The binder covered a largely helical surface of an SCP2 domain-containing protein from Mycobacteriales, where nonpolar side chains lay among lysines and a few loop and strand residues. The binder was a nanobody (VHH), numbered sequentially along its chain rather than by an antibody scheme.

Target sequence: MLAFTDPTDLRKFVGGIFEKAYLDEKLGPKLTATGAVLLVSCHDPVCEVVLDMPNNKVYSSVAEGGVTPNATLRMSSEDANKFWQGKLNMTMALTKGTVKAEGQIMKVLKLVPSTKFLFPIYIQDLKDAGREDLIA

Starting nanobody: QVQLAESGGGLVQPGGSLRLSCSASGGISPLLVMGWYRQAPGKQRELVASILVVGRPKTNYADSVKGRFTISRDNVEKRVYLEMNNLKPEDTAVYYCNALNNFDEYWGQGTQVTVSS

Computed backbone of the complex, before any changes:
Amino acid sequence: MLAFTDPTDLRKFVGGIFEKAYLDEKLGPKLTATGAVLLVSCHDPVCEVVLDMPNNKVYSSVAEGGVTPNATLRMSSEDANKFWQGKLNMTMALTKGTVKAEGQIMKVLKLVPSTKFLFPIYIQDLKDAGREDLIA
Amino acid sequence: QVQLAESGGGLVQPGGSLRLSCSASGGISPLLVMGWYRQAPGKQRELVASILVVGRPKTNYADSVKGRFTISRDNVEKRVYLEMNNLKPEDTAVYYCNALNNFDEYWGQGTQVTVSS
């Protein structure tokens, strides 16, 4: 029910919140220091976003970025949306296998508790885009 | 509140071995990552090793300890271990257990490791 309705929603909203995270004085440098090029690969719908943390860039695909991801998170688009609203427990999702982590993911997972201040900002981004249909 | 208790520190000769243990207790949210950091006098705290404590284990090591240190977990006892082999004087530091869940990060009190002849 809270799944993205268009494959481009992932880049717009999840990519968008990372663009804001890159600008944060405390979180931005931590993201850069991970060295991670993170692929977020979703199903239902099939979509992806690439978070090139060393360069503070967001791409709609691996092809667009011309970069090689060194870490991957796989999940439903609903779970990606829920995470950024504080409605997905990453620990439980990894335990159940509804989120799958691949590659050099440990440095990224270390930052999970640091993302919570972005949750109200992400929700506001959904409102600003007229997408109350995606709000949990 | 999660509480972390370290043990296993001490004085050892260069080339020797130590095993650190950390137990986690308390808290209502399951932990996601546990690990070890160290801080030598006058230096910043640095990561030594970390491990994913749910699902398949995944680990991360500082380059300076790869091949010498091994992190492992016992999820039943809610413990993590750091096996430290071929210890060098530059490994001398206070070692801190670290854990995090979705919302918070926790630190232990630290245990001293001294590598000296």
């Amino acid at each position: 029910m809270l799944a993205f309705t268009d494959p481009t929603d992932l880049r717009k909203f999840v990519g968008g919140i990372f663009e804001k995270a890159y600008l944060d004085e405390k979180l931005g440098p931590k993201l850069t220091a991970t060295g991670a090029v993170l692929l977020v690969s979703c199903h239902d719908p099939v979509c992806e976003v690439v978070l090139d943390m060393p360069n503070n860039k967001v791409y709609s695909s691996v092809a667009e970025g011309g970069v090689t991801p060194n870490a991957t998170l796989r999940m439903s688009s609903e779970d990606a949306n829920k995470f950024w609203q504080g409605k997905l427990n990453m620990t439980m999702a990894l335990t159940k296998g509804t989120v799958k982590a691949e590659g050099q993911i440990m440095k990224v997972l270390k930052l999970v508790p640091s993302t919570k201040f972005l949750f109200p900002i992400y929700i506001q981004d959904l409102k600003d885009a007229g997408r109350e249909d995606l709000i949990a | 509140q999660v509480q972390l208790a370290e043990s296993g520190g001490g004085l050892v000769q260069p080339g020797g071995s130590l095993r650190l243990s950390c137990s986690a207790s308390g808290g209502i949210s399951p932990l996601l990552v546990m690990g070890w950091y160290r801080q030598a006098p006058g230096k910043q705290r640095e990561l030594v090793a970390s491990i994913l404590v749910v699902g398949r284990p995944k680990t991360n090591y500082a380059d300076s300890v790869k091949g010498r240190f091994t992190i492992s977990r016992d999820n039943v006892e809610k413990r993590v271990y750091l096996e430290m082999n071929n210890l060098k004087p530059e490994d001398t530091a206070v070692y801190y257990c670290n854990a995090l869940n979705n919302f918070d990060e926790y630190w232990g009190q630290g245990t001293q490791v001294t590598v000296s002849s």

All structures were modelled, and effects on binding were judged from a computed interface score rather than measured. A script made substitutions in the nanobody, and each design was compared with its parent, the best sequence up to that point. Target residues are marked as such; all others are the nanobody's.

The first design combined L31D in CDR1 with E105Q in CDR3. L31 had grazed target T91, and E105 had been in marginal contact with target K110. The pair was expected to hurt binding greatly, and the model could not place the variant reliably. Adding a charge at one position or removing one near a lysine could have been responsible.

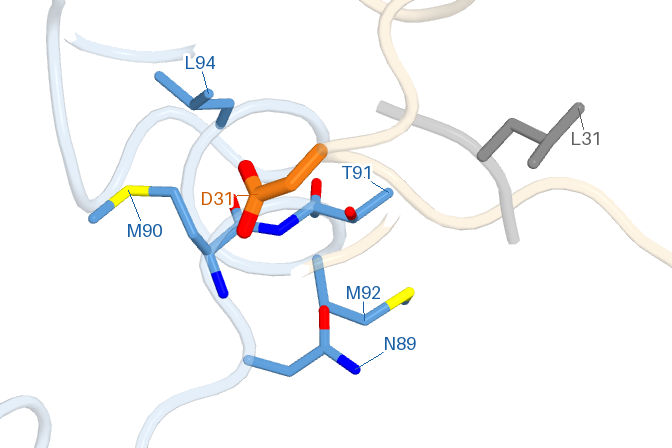
L31D near target M90, T91 and L94, with the variant laid onto the parent's pose; in close-ups, old side chains are gray, new ones orange and target residues blue. Each close-up shows one of several predicted models, with close polar atoms joined by dashes; the discussion ignores those that don't recur across predictions.

K58E in CDR2 was paired with F103W in CDR3. K58 had hydrogen-bonded to the backbone of target A101 and rested against target A101 and M106, while the F103 backbone had bonded to target K116. This design was inferior by the score. W103 kept its bond and reached target F119, but E58 retained only target M106. A carboxylate cannot donate a hydrogen bond to a backbone carbonyl, which may explain part of the decline.

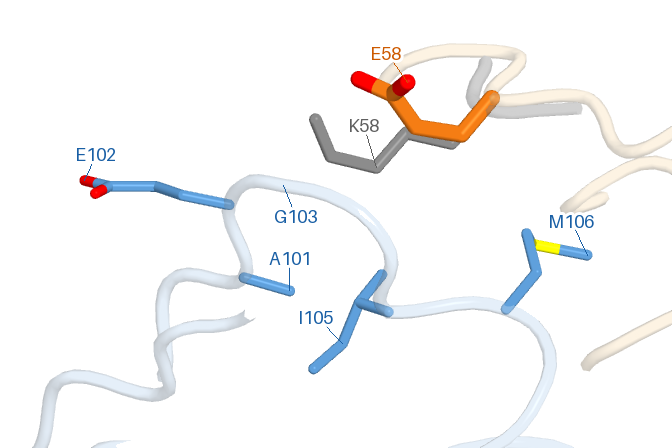
K58E beside target A101, I105 and M106.

P30Y and V33I both altered CDR1, where P30 had lain against target T91 and V33 against target M106. Together they were expected to help, and the design became the parent. Y30 met target N89 and formed a backbone hydrogen bond to target T91, while I33 extended across target M106, L109 and K110. Although K58 lost contact with target A101, the extra carbon of isoleucine and the new bond plausibly improved the fit.

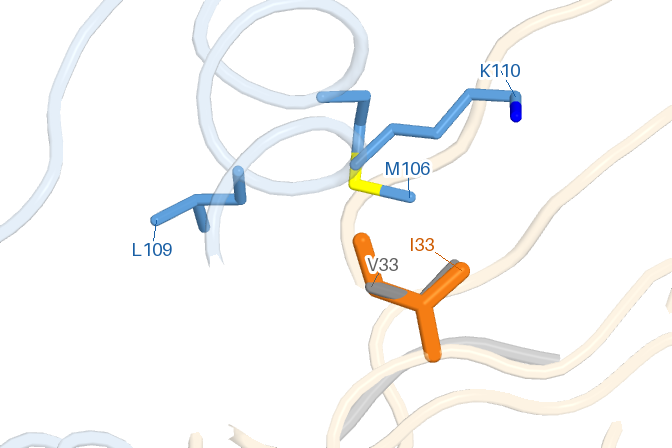
V33I with target M106, L109 and K110.

L31N and V54S introduced polar side chains into CDR1 and CDR2. L31 had only brushed target T91, whereas V54 had sat against target T91 and L94. The score placed the variant below its parent. N31 stayed peripheral, S54 lost target L94, and the Y30 backbone bond disappeared. L32 and L52 gained target L109, but this apparently did not make up for the losses.

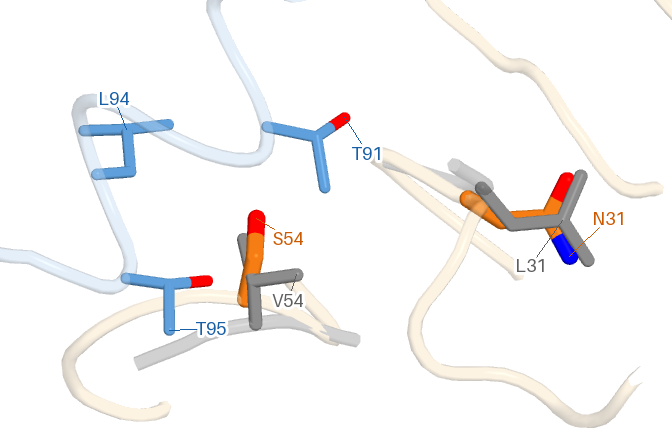
V54S and L31N near target T91, L94 and T95.

Next came I33A with L52F. I33 had spanned target M106, L109 and K110, and L52 in CDR2 had also adjoined target M106. The result was far inferior by the score, with no dependable model of the complex. Shrinking one side chain and enlarging another may have spoiled the nonpolar surface that fitted around the methionine.

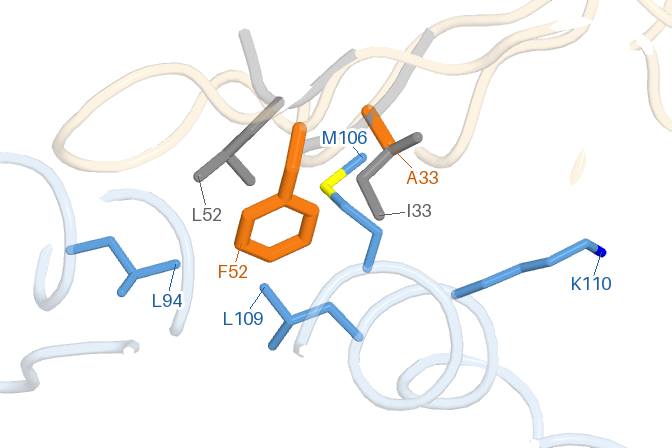
L52F and I33A near target M106, L109 and K110, with the variant superposed on the parent's pose.

Y30G, K58R and L100F touched all three CDRs. Y30 had contacted target N89 and T91, K58 target I105 and M106, and L100 target K110 and P113. The combination was expected to hurt. G30 kept the backbone bond but lost target N89, R58 gave up target I105 while bonding to the backbone of target A101, and F100 retained leucine's partners. Lost side-chain contact or added flexibility from glycine may have outweighed the arginine's bond.

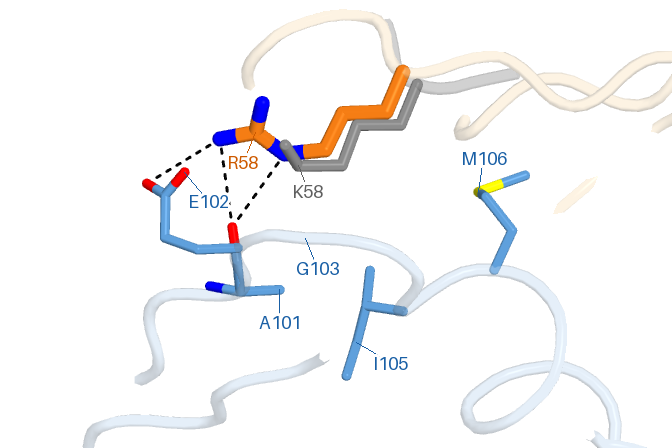
K58R beside target A101, I105 and M106.

L32F was combined with N101H. L32 in CDR1 had nestled against target M90 and V112, and N101 in CDR3 had scarcely reached target P113. By the score, the design was inferior. F32 moved to target T91 and L94, H101 only skimmed target T91, and N102 lost its contacts with target L88 and M90. Although F103 gained target F83 and G86, the rearrangement suggested that a ring fitted poorly where the leucine had been.

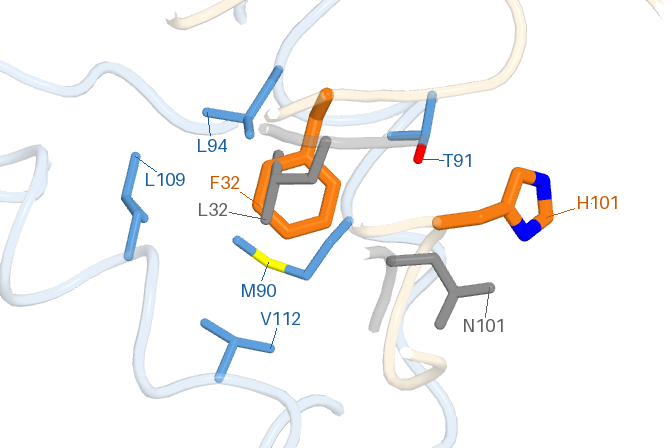
L32F and N101H with target M90, T91, L94 and V112.

N101L and E105W made CDR3 more hydrophobic. N101 had lain at the fringe of target P113, and E105 in this parent had formed a salt bridge with target K110. A large penalty to binding was expected, and the variant's placement was uncertain. Tryptophan could not replace the charge pair, a plausible cause, although the leucine may also have contributed.

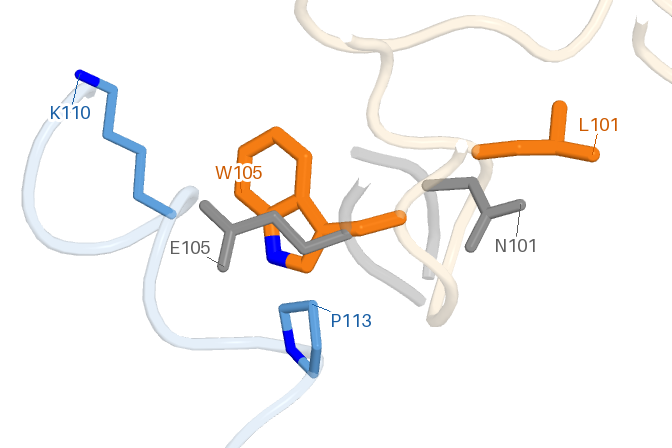
E105W and N101L near target K110 and P113.

Another design carried V54M, L100Q and N102K. V54 had contacted target T91 and L94, and L100 target K110 and P113; N102 had bonded to the backbone of target L88 and M90 and lain against target N89 and M90. It proved far inferior by the score and yielded no trustworthy binding geometry. An amide and a positive charge were probably ill suited to nonpolar surface flanked by lysines, while the methionine's role was unknown.

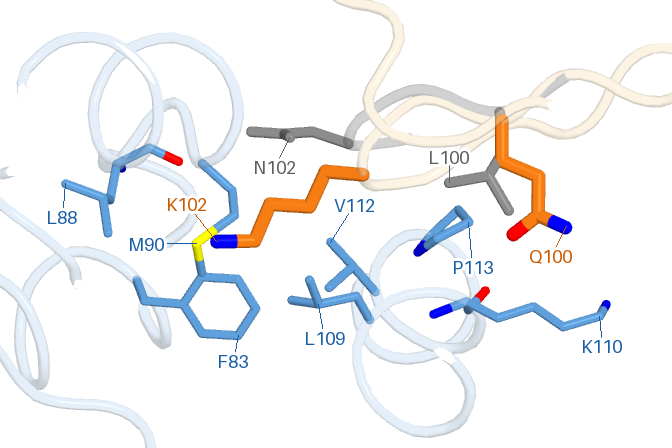
N102K and L100Q among target F83, M90, K110 and P113, with the variant overlaid on the parent's pose.

L100I and N102M replaced the leucine at target K110 and P113 and the asparagine bonded to the backbone of target L88 and M90. These substitutions were expected to help and were carried forward. I100 kept the same partners, M102 exchanged the hydrogen bonds for contact with target F83, and N98 gained a bond to target K110. A flexible nonpolar side chain seemed to suit the area around that phenylalanine, though the isoleucine could have shared in the gain.

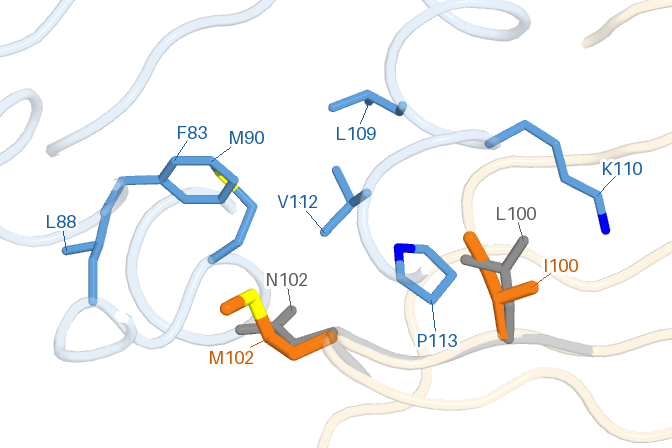
N102M and L100I among target F83, M90, K110 and P113.

L52F was then paired with N101T. L52 had leaned on target M106, and N101 had made only glancing contact with target P113. The design was inferior to its parent by the score. F52 spread over target I105, M106 and L109, and T101 remained peripheral. However, framework residue N60 lost target M106, F103 no longer rested against target K116, and S50 replaced N98 in bonding to target K110. The ring may have gained its contacts at its neighbours' expense.

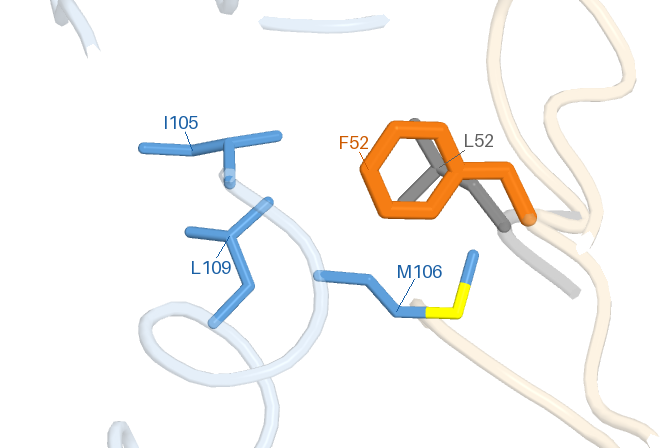
L52F with target I105, M106 and L109.

I100F and F103E both fell in CDR3. I100 had covered target K110 and P113, and F103 had lain along target K116 while bonding to it through the backbone. The expected harm to binding was large. F100 added target L109, but E103 hardly reached target P113 or K116 and formed no salt bridge. Y30 also lost its backbone bond, and K58 and N60 lost target M106, suggesting a disturbance across the interface.

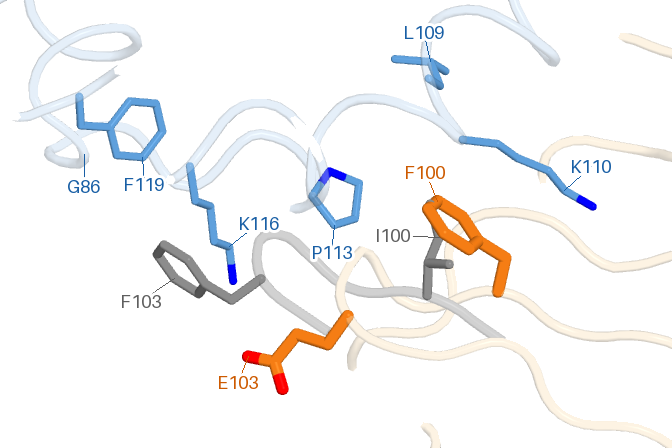
I100F and F103E near target L109, K110, P113 and K116.

Y30R, V54P and T59W were introduced together. Y30 had engaged target N89 and T91, V54 target T91 and L94, and T59 in CDR2 had just grazed target M106. This design was superior by the score and became the parent. Each new residue kept its predecessor's contacts, so these alone did not explain the gain. Elsewhere, L31 formed a backbone bond to target T91, L32 settled against the same threonine, and F103 reached target F119. Proline may have steadied CDR2, but no substitution could be credited individually.

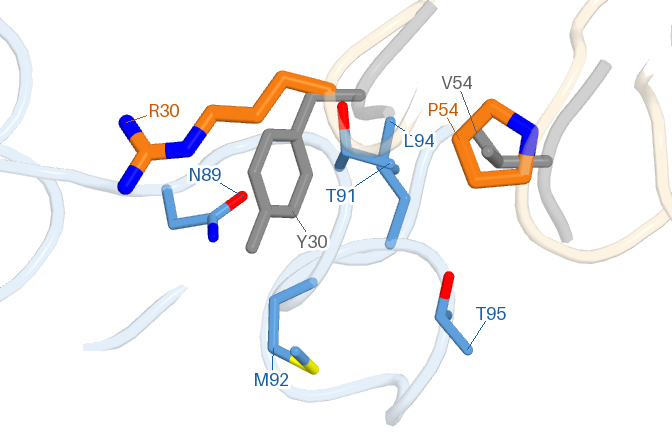
V54P and Y30R with target N89, T91 and L94.

L52N, F103N and D104E followed. L52 had contacted target M106, F103 target K116 and F119, and D104 had formed a salt bridge with target K116. The set was expected to hurt considerably. N52 stayed beside target M106, but N103 kept only the backbone bond, E104 lost the salt bridge, and M102 lost target F119. Keeping the negative charge was not enough here, perhaps because the longer acid or the missing ring altered the loop's geometry.

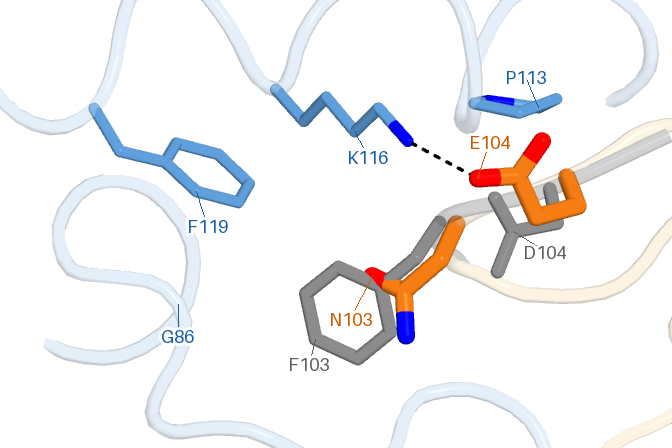
F103N and D104E near target P113, K116 and F119.

G55P was combined with I100S. G55 in CDR2 had been at the edge of target L94 and T95, and I100 had rested on target K110 and P113. The score rated the variant far inferior. P55 made closer contact with both of its neighbours, but S100 nearly lost its partners, and L32 left target T91. Serine was probably too small and polar to cover the proline and the lysine's aliphatic stem, though P55 might also have strained CDR2.

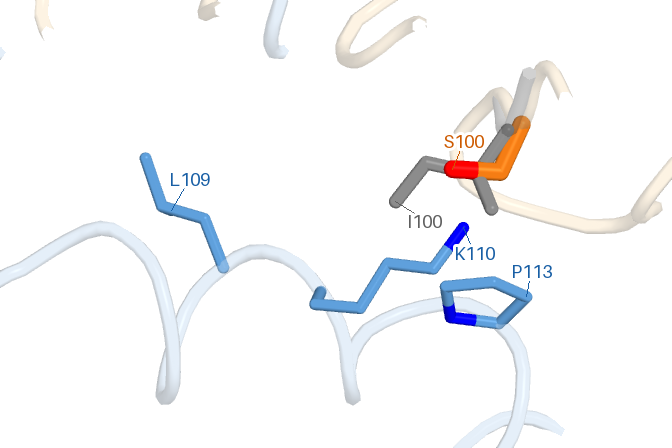
I100S beside target L109, K110 and P113.

L31V and S50R changed a CDR1 residue whose backbone had bonded to target T91 and a CDR2 residue only lightly in contact with target M106. Binding was expected to suffer greatly. V31 preserved the bond and R50 pressed against target M106, while N98 lost its bond to target K110. A bulky cation close to target K107 and K110 was a likely liability, although an effect of the valine could not be excluded.

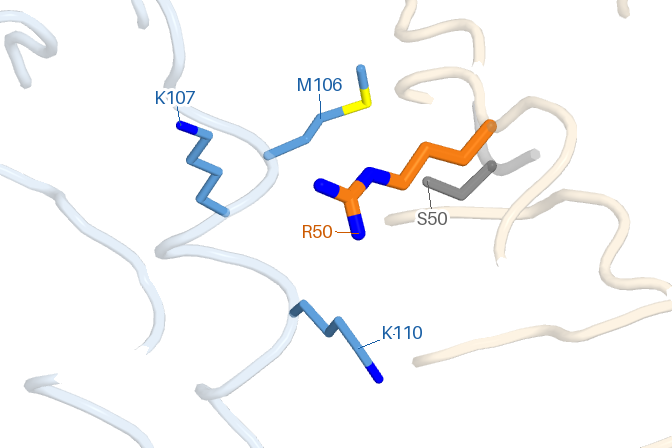
S50R near target M106, K107 and K110.

I33V, P54S and D104V were made together. I33 had bridged target M106, L109 and K110, P54 had met target T91 and L94, and D104 had paired with target K116. The design was inferior by the score. S54 kept proline's partners, but V33 retained only target M106 and V104 merely brushed target P113. The salt bridge from E105 to target K110 vanished as well, so weaker nonpolar coverage and lost charge pairing probably both counted.

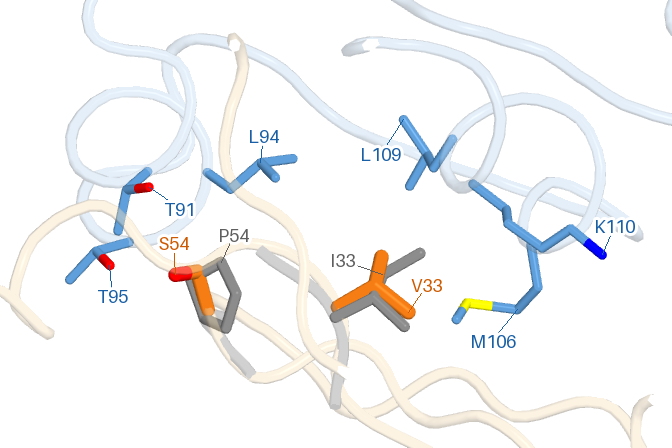
P54S and I33V with target T91, L94, M106, L109 and K110.

R30G was paired with L52E. R30 had lain against target N89 with its backbone bonded to target T91, and L52 had abutted target M106. The pair was expected to hurt severely, and the model settled on no reliable arrangement. A carboxylate would be costly to bury against methionine, and glycine may have loosened CDR1.

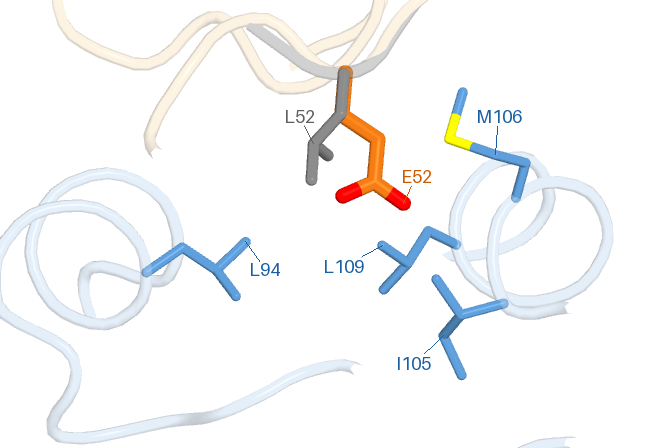
L52E near target I105, M106 and L109, with the variant placed on the parent's pose.

The best design overall was the one that introduced Y30R, V54P and T59W. It differed from the starting nanobody by P30R, V33I, V54P, T59W, L100I and N102M, was far superior to it by the score, and had a confidently predicted interface.

Final nanobody: QVQLAESGGGLVQPGGSLRLSCSASGGISRLLIMGWYRQAPGKQRELVASILVPGRPKWNYADSVKGRFTISRDNVEKRVYLEMNNLKPEDTAVYYCNAINMFDEYWGQGTQVTVSS

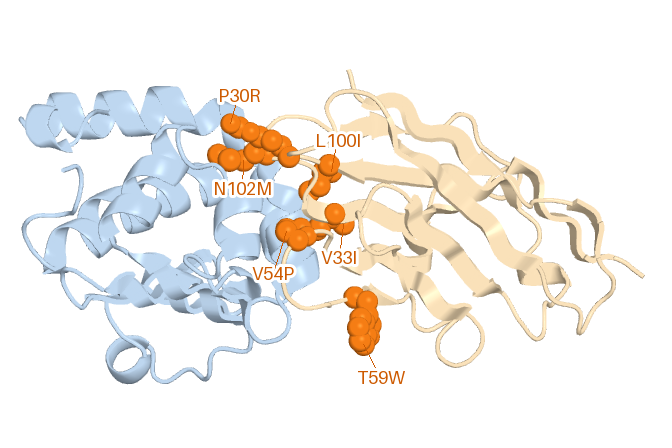
The final complex, with the target in pale blue, the nanobody in pale orange and the side chains that differ from the start as orange spheres.

Because substitutions always came in groups, preferences at single positions remained inferences. The predictions favored medium-sized nonpolar side chains at the center of the interface: L32 against target M90 and T91, I33 and L52 around target M106, I100 over target K110 and P113, and M102 against target F83, G86, V112 and F119. Proline or valine at position 54 suited target T91 and L94, and F103 covered target K116 and F119. Around this core, they favored backbone bonds from positions 30 and 31 to target T91, a large side chain at 30 beside target N89, K58 along target A101, I105 and M106, and the acids D104 and E105 paired with target K116 and K110, with N98 also bonding to the latter.

The predictions disfavored designs with phenylalanine at 32, 52 or 100, smaller side chains at 33, polar or charged ones at 52, 100 or 103, serine at 54, glycine at 30, or replacements for L31, D104 or E105. Despite the target's lysines, designs that added acids at 31, 52, 58 or 103 fared poorly, as did those that added positive charge at 50 or 102.